Scientist: A methionine sits just ahead of a proline on a largely helical patch of our target, a stress-response A/B barrel domain-containing protein. The binder is a nanobody directed at that patch.

The target sequence is MPSPEPNYTISMIVHTFAFRWKPEATQDQKDRALTEIRALQGQIPGLLETMAGVNISPRSQGYELGGVMKFADKAALDAYSDHPVHQKLLSWLMPLINPIEVDFEA

The starting nanobody is QVQLVETGGGLVQPGGSLKLSCAASGSKSRILLMGWYRQAPGKQRELVATMTKNGAGNSEDSVKGRFTISRDNAKNTVYLQMNSLKPEDTAVYYCNAYFYRGYVEEYWGQGTQVTVSS

Predicted starting complex, target first:
């Protein structure tokens, strides 16, 4: 039996995150964040899917924005950290948030 | 522990220039964002400018075109070049840094006074 070609993409990395907003964050800034997070789709190599929205859970613990980004592999997730588009987002967003992240292989 | 030390403040005439420096001692490669805030007497502290480790910058509209943030990664130092200074720029200027190690830690310097006066 000939060997099948190896499947280098059988696992992906699911990057999930949620933000509590600092008191000074305005609604315009919250809206901008959601827009710019969603716009990451198509700009980041290896970013397969992006979803983000306002948290509608009654068990939110104050986390008002949530998101999911699916990466082809760990290398793609690591490269995202340094990508210019992500860096530009961080430069204005980081001061406004207290984030939590959960990353896992799926 | 990260310590942030600001230098370069002082008294300057309107229209003048100053360059602030903030050096991170005890620094680690995980400093994600450094920046400058200012607080004028009787006012809330406000963001002036930020810059990521890779050079992505952001600045508030009131200082765009007059203030430039830059950094020297080899020295773990961020700078604020302030040109065309106005009396309303008078404030204590604070260096700020965000360090990420599974959670975000925020560090502040002690501040340096900038006074713009005739």
């Amino acid at each position: 039996m000939p060997s099948p070609e190896p499947n280098y993409t059988i696992s992906m990395i699911v990057h999930t995150f949620a933000f509590r907003w600092k008191p000074e964050a305005t609604q315009d800034q919250k809206d901008r964040a959601l827009t710019e997070i969603r716009a990451l789709q198509g700009q980041i190599p290896g970013l397969l899917e992006t979803m983000a929205g306002v948290n509608i859970s009654p068990r939110s613990q104050g986390y008002e924005l949530g998101g999911v980004m699916k990466f082809a592999d760990k290398a793609a997730l690591d490269a995202y950290s340094d990508h210019p588009v992500h860096q530009k987002l961080l430069s204005w967003l980081m001061p406004l948030i207290n984030p939590i992240e959960v990353d896992f292989e799926a | 522990q990260v310590q942030l030390v600001e230098t370069g403040g002082g008294l300057v005439q309107p229209g003048g220039s100053l360059k602030l420096s903030c050096a991170a001692s005890g620094s680690k490669s995980r400093i994600l964002l450094m920046g400058w805030y200012r607080q004028a007497p009787g006012k809330q502290r406000e963001l002036v400018a930020t810059m990521t480790k890779n050079g992505a910058g952001n600045s508030e509209d009131s200082v765009k075109g007059r203030f430039t943030i830059s950094r020297d990664n080899a020295k773990n130092t961020v700078y604020l070049q302030m040109n065309s200074l106005k009396p309303e720029d008078t404030a204590v200027y604070y260096c700020n840094a965000y360090f990420y190690r599974g959670y975000v830690e925020e560090y502040w310097g002690q501040g340096t006074q900038v006074t713009v006066s005739s």

Numbering is sequential along each chain, with no antibody scheme. How do the two meet?

Colleague: CDR1 lies against that pair, the target's Met94 and Pro95. CDR2 runs along the target from Asp82 to Trp92, while CDR3 reaches its Met94 and Lys22. All structures and outcomes here are computed rather than measured. Each variant is compared with the parent, the best design so far.

Scientist: What happens with Leu33Phe, Thr52Asp and Gly57Ser in the binder?

Colleague: Leu33 rests on the target's Ser91, Met94 and Pro95. Thr52 hydrogen-bonds to target Gln87 and touches Leu90 and Ser91, while Gly57's backbone bonds to target Lys88. The variant scores far below the parent and has no reliable pose. A bulky ring or a partly buried charge could be responsible, but the effects can't be separated.

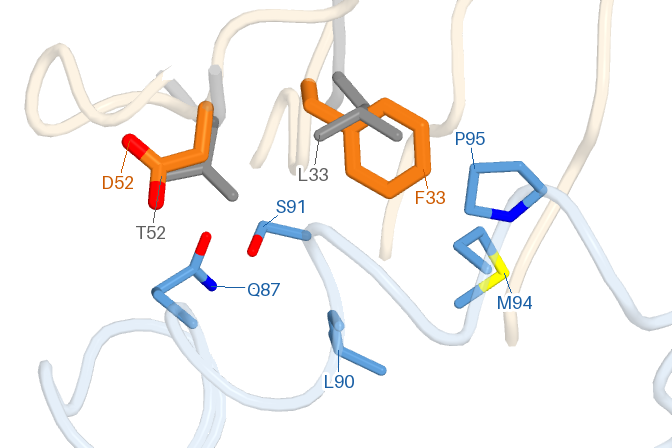
Leu33Phe and Thr52Asp near target Gln87, Ser91 and Met94, with old side chains gray, new ones orange and target residues blue. In every panel, a dashed line is a polar contact in that particular model; the text follows the consensus of the predictions, so the two can differ.

Scientist: And Leu33Phe with Ala56Arg and Tyr98Trp?

Colleague: Ala56 touches target Gln87, and Tyr98 hydrogen-bonds to target Lys22 while leaning on Met94 and Pro95. The combination is predicted to be very harmful. Its placement is uncertain, perhaps because three larger side chains crowd the interface.

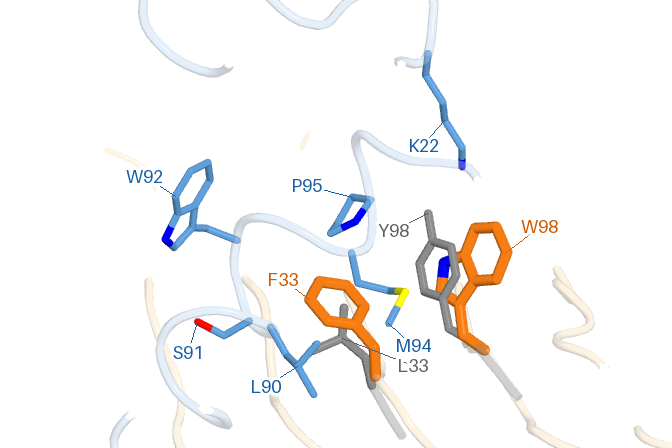
Leu33Phe and Tyr98Trp, laid onto the parent's pose, near target Lys22, Ser91, Met94 and Pro95.

Scientist: What about Ala56Pro alone?

Colleague: That replaces CDR2's small contact with target Gln87, and it scores far below the parent. No dependable pose emerges. Proline restricts the backbone and removes its amide hydrogen, so it may distort the loop.

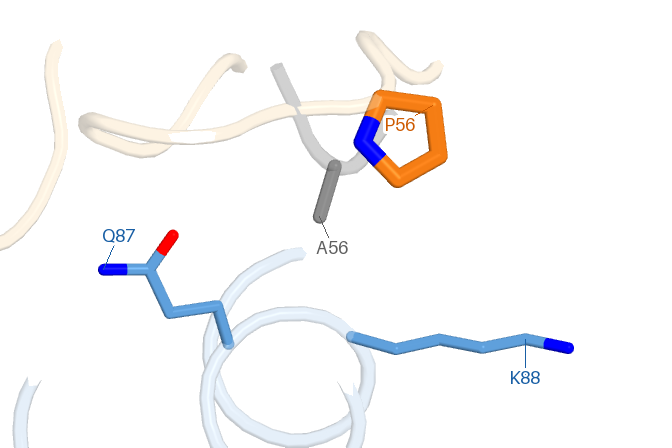
Ala56Pro beside target Gln87 and Lys88.

Scientist: How do Leu33Val, Ala56Leu and Tyr98His fare?

Colleague: Leu33 and Tyr98 share the target's Met94 and Pro95, and Ala56 meets its Gln87. Together these mutations are predicted to be very harmful. Smaller residues at 33 and 98 might leave the hydrophobic patch poorly covered, though the model is too uncertain to show it.

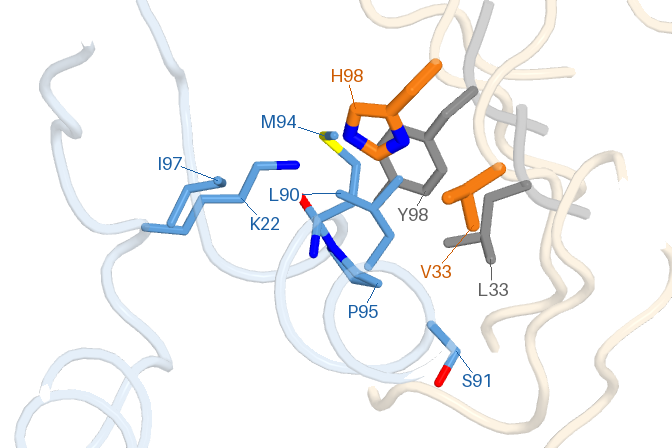
Tyr98His and Leu33Val near target Lys22, Ser91, Met94 and Pro95.

Scientist: Suppose Leu33Tyr comes with Asn54Ser.

Colleague: Leu33 sits against target Ser91, Met94 and Pro95, and Asn54 hydrogen-bonds to target Asp82 and touches Gln87. This pair scores far below the parent, without a trustworthy pose. A ring may fit poorly at 33, but the serine could also contribute.

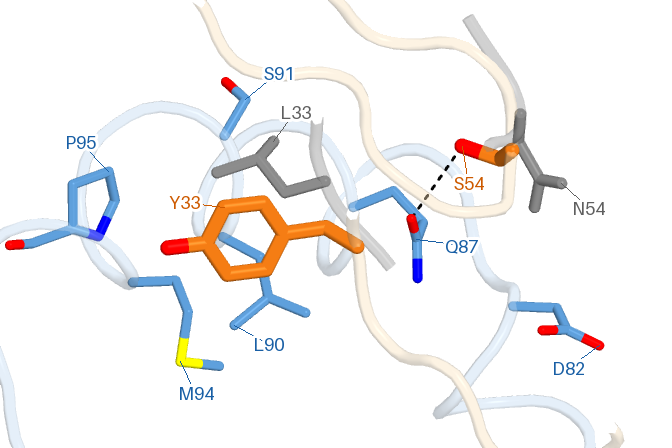
Leu33Tyr and Asn54Ser near target Asp82, Gln87, Ser91 and Met94.

Scientist: What do Thr52Ser, Val104Leu and Glu106Gln do?

Colleague: Thr52 contacts target Gln87, Leu90 and Ser91. In CDR3, Val104 touches target Met94 and Pro99, and Glu106 forms a salt bridge with target Lys22. The variant scores below the parent.

Ser52 keeps the hydrogen bond to Gln87 but loses Leu90 and Ser91, Leu104 keeps valine's partners, and Gln106 only grazes Lys22. Binder Asn54 also loses its bond to target Asp82. The missing methyl group and weaker polar contacts plausibly outweigh new contacts from binder Leu47 to target Pro95 and binder Ala56 to target Lys88.

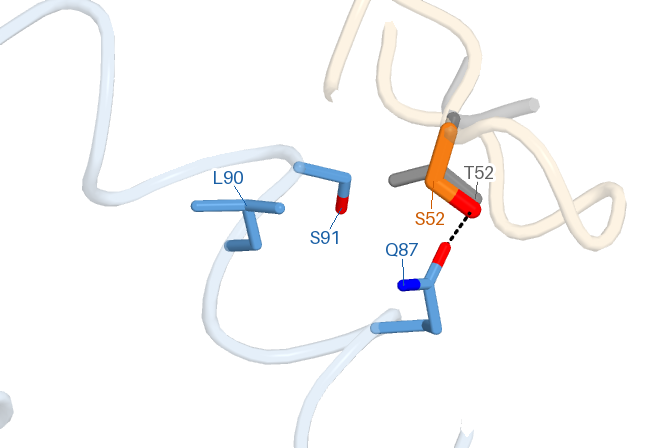
Thr52Ser beside target Gln87, Leu90 and Ser91.

Scientist: And Asn58His by itself?

Colleague: Asn58, in CDR2, lies against target Ser91 and Trp92. The mutation is predicted to be helpful, so this variant becomes the parent. His58 keeps both partners, and binder Leu47 now touches target Pro95. The flat imidazole ring may fit against tryptophan better than an amide does.

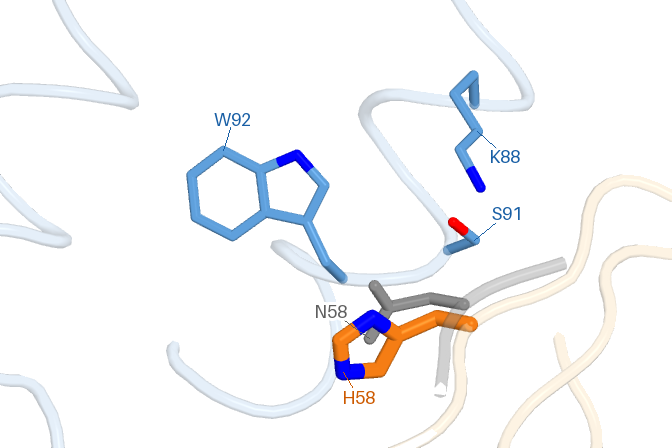
Asn58His beside target Lys88, Ser91 and Trp92.

Scientist: From there, what about Asn54Asp, Gly57Arg and Glu106Val?

Colleague: In this parent, Asn54 hydrogen-bonds to the side chain and backbone of target Asp82, and its own backbone bonds to target Gln87. Gly57 bonds to target Lys88, and Glu106 pairs with target Lys22. The result scores far below the parent.

Arg57 keeps the backbone bond, but Asp54 puts a negative charge beside Asp82. Lys22 loses both the salt bridge and its bond to binder Tyr98. Repulsion at one spot and lost attraction at another are the likely costs.

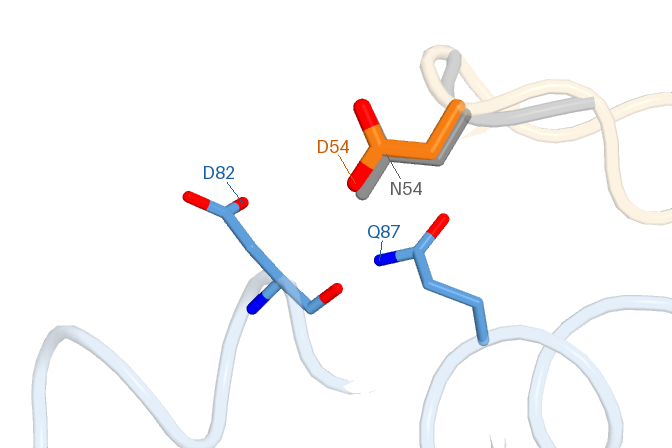
Asn54Asp beside target Asp82 and Gln87.

Scientist: How about Asn54His, Tyr100Lys and Glu106Ser?

Colleague: Asn54 holds target Asp82 and Gln87, Tyr100 only brushes target Glu101, and Glu106 pairs with target Lys22. This set is predicted to be harmful. His54 still bonds to Asp82, and Lys100 gains a salt bridge to Glu101. However, the bridge to Lys22 disappears, as does the one from binder Lys53 to Asp82. The new pairing apparently doesn't repay those losses.

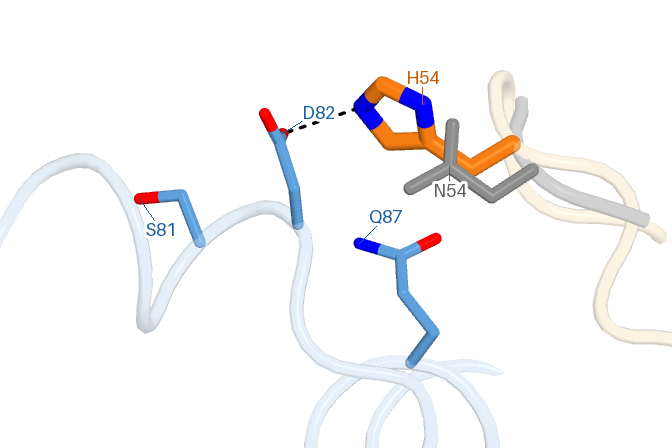
Asn54His beside target Ser81, Asp82 and Gln87.

Scientist: What does Thr50His do alone?

Colleague: Thr50, in CDR2, hydrogen-bonds to the backbone of target Ser91. With histidine there, the design scores far below the parent and can't be placed with confidence. A short side chain reaching the target's backbone suggests a tight space, probably too tight for a ring.

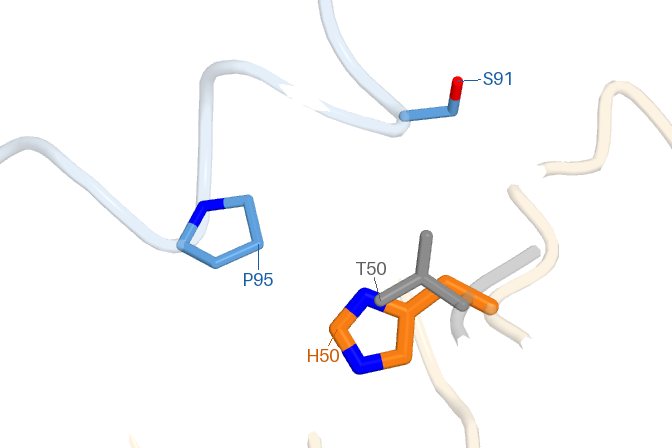
Thr50His beside target Ser91 and Pro95.

Scientist: And Gly57Thr with Tyr100Asp?

Colleague: Gly57 makes the backbone bond to target Lys88, and Tyr100 hardly reaches target Glu101. The pair scores above the parent, and both mutations carry forward. Thr57 keeps the bond, while Asp100 has no lasting target contact. Binder Leu32 gains target Met94 and binder Thr52 picks up target Leu90, though binder Leu33 slips off target Pro95. Threonine may steady a loop that glycine leaves flexible, but neither mutation can be credited alone.

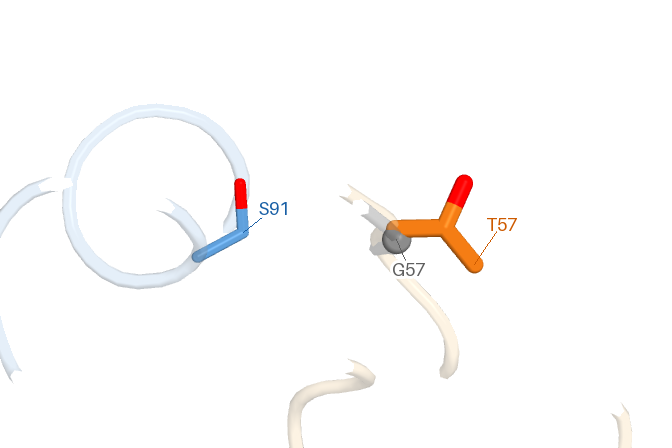
Gly57Thr near target Ser91.

Scientist: What follows from Asn54Leu and Ala56Val?

Colleague: Both original residues touch target Gln87, and Asn54 hydrogen-bonds to it and to target Asp82. The change is predicted to be harmful. Leu54 touches both without those bonds, and Val56 adds contact with target Lys88. Binder Leu33 trades target Ser91 for Pro95, and binder Thr52 loses target Leu90. A purely hydrophobic side chain probably makes a poor neighbour for Asp82.

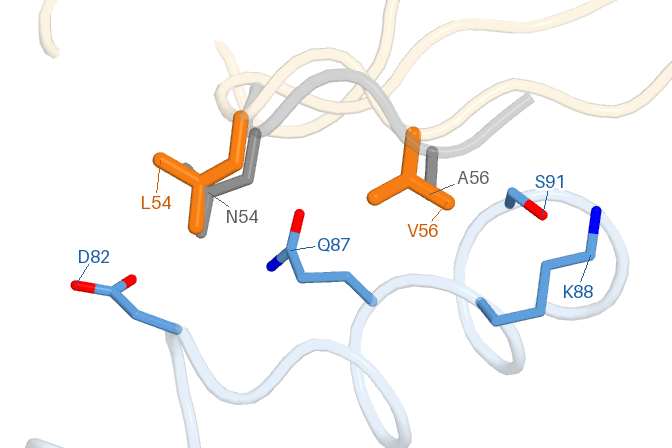
Asn54Leu and Ala56Val near target Asp82, Gln87 and Lys88.

Scientist: Take Leu33Tyr, Lys53Gln and His58Phe.

Colleague: Leu33 touches target Ser91 and Met94, Lys53 pairs with target Asp82, and His58 rests on target Ser91 and Trp92. This variant scores far below the parent, with no convincing pose. Bulk at 33 and the lost charge at 53 are plausible causes, though there are no contacts to confirm either.

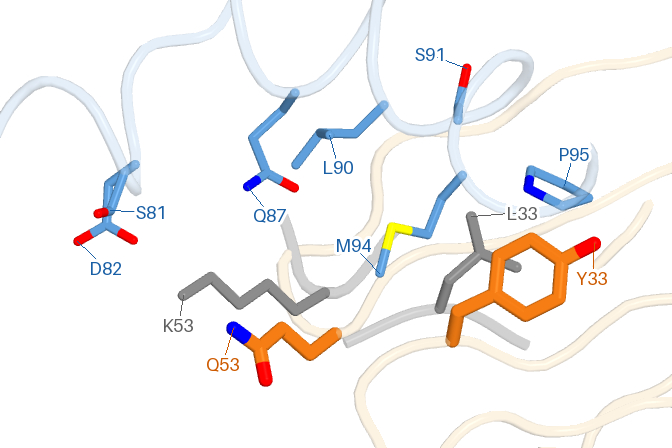
Leu33Tyr and Lys53Gln near target Asp82, Ser91 and Met94.

Scientist: What about Leu32Met, Leu33Ser and Lys53His?

Colleague: Both CDR1 leucines lie against target Met94, and Lys53 supplies the salt bridge to target Asp82. Replacing them is predicted to be very harmful. Met32 and Ser33 scarcely reach Met94, His53 offers Asp82 only a hydrogen bond, and binder Asn54 loses its backbone bond to target Gln87. Hydrophobic cover and charge pairing seem to suffer together.

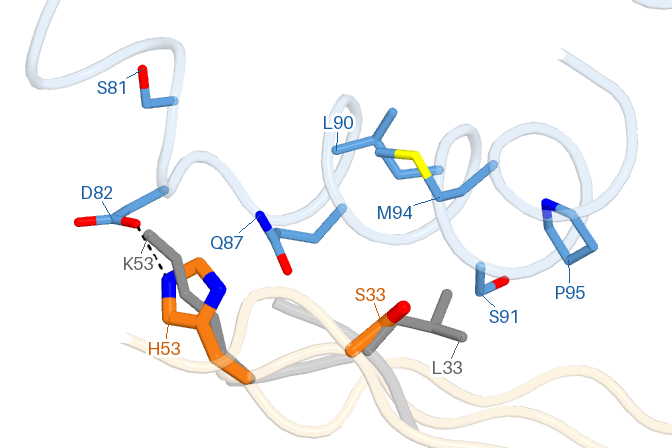
Lys53His and Leu33Ser near target Asp82, Gln87, Ser91 and Met94.

Scientist: And Lys53Arg, Asn54Lys and Tyr98His?

Colleague: Lys53 and Asn54 both engage target Asp82, while Tyr98 bonds to target Lys22 and touches Met94. The variant scores above the parent and replaces it.

Arg53 keeps the salt bridge. Lys54 gives up the hydrogen bonds to Asp82 but lies against it and retains the backbone bond to target Gln87. His98 keeps Met94 without the bond to Lys22, and binder Leu33 regains target Pro95. Extra positive charge near Asp82 may help, consistent with the poorer variants carrying serine, aspartate, histidine or leucine at 54. Still, the contacts alone don't explain the gain, and no mutation is isolated.

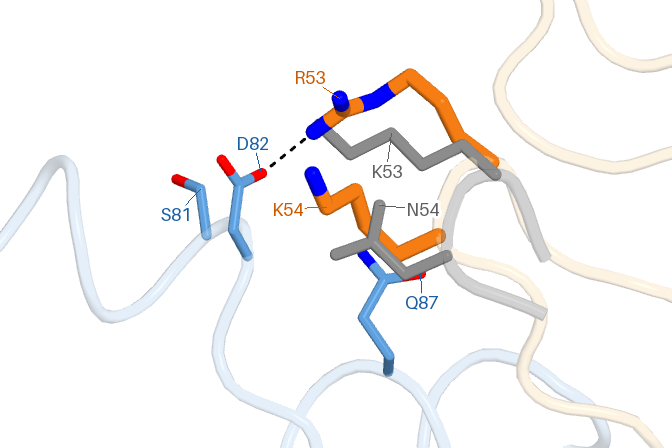
Asn54Lys and Lys53Arg beside target Ser81, Asp82 and Gln87.

Scientist: What does Leu33Trp do on its own?

Colleague: Leu33 again touches target Ser91, Met94 and Pro95. Tryptophan there is predicted to be very harmful. It keeps Met94 and Pro95 and even hydrogen-bonds to Ser91's backbone, but binder Leu32 loses Met94. Since variants with smaller residues at 33 also fare badly, the position likely needs leucine's particular size and shape.

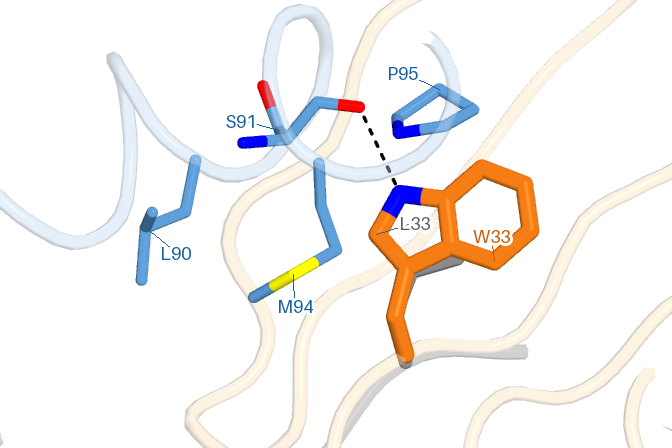
Leu33Trp beside target Leu90, Ser91, Met94 and Pro95.

Scientist: Which design is best overall?

Colleague: The one carrying Lys53Arg, Asn54Lys, Gly57Thr, Asn58His, Tyr98His and Tyr100Asp. It scores far above the start, and its interface is predicted with confidence.

Its sequence is QVQLVETGGGLVQPGGSLKLSCAASGSKSRILLMGWYRQAPGKQRELVATMTRKGATHSEDSVKGRFTISRDNAKNTVYLQMNSLKPEDTAVYYCNAHFDRGYVEEYWGQGTQVTVSS

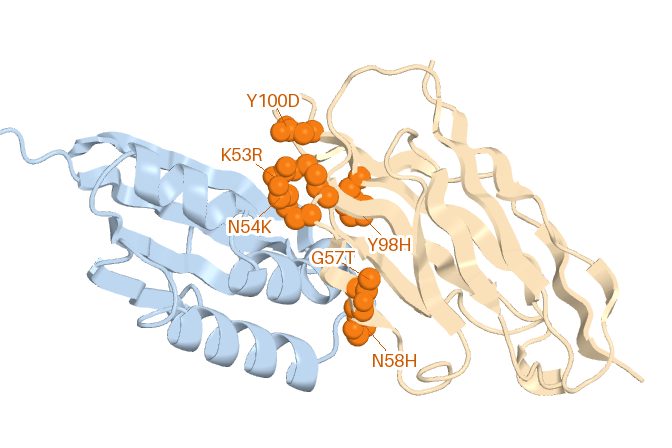
The whole final complex, with the target pale blue, the binder pale orange and side chains that differ from the start as orange spheres.

Scientist: So what does this target want from a binder?

Colleague: The predictions favor well-fitted cover for the target's Met94, supplied by binder Leu32, Leu33 and His98. Along the target helix from Gln87 to Trp92, they favor threonines at binder positions 50 and 52, alanine at 56, a backbone hydrogen bond from 57, where threonine fits, and histidine at 58. They also favor complementary charges, with binder Arg53 and Lys54 beside target Asp82, and binder Glu106 facing target Lys22.

The clearest things to avoid in the binder are tryptophan at 33, histidine at 50 and proline at 56, each predicted to be very harmful alone. Combined mutations argue, less firmly, against other rings or smaller residues at 33, an acidic or hydrophobic residue at 54, and removing the charge at 53 or 106.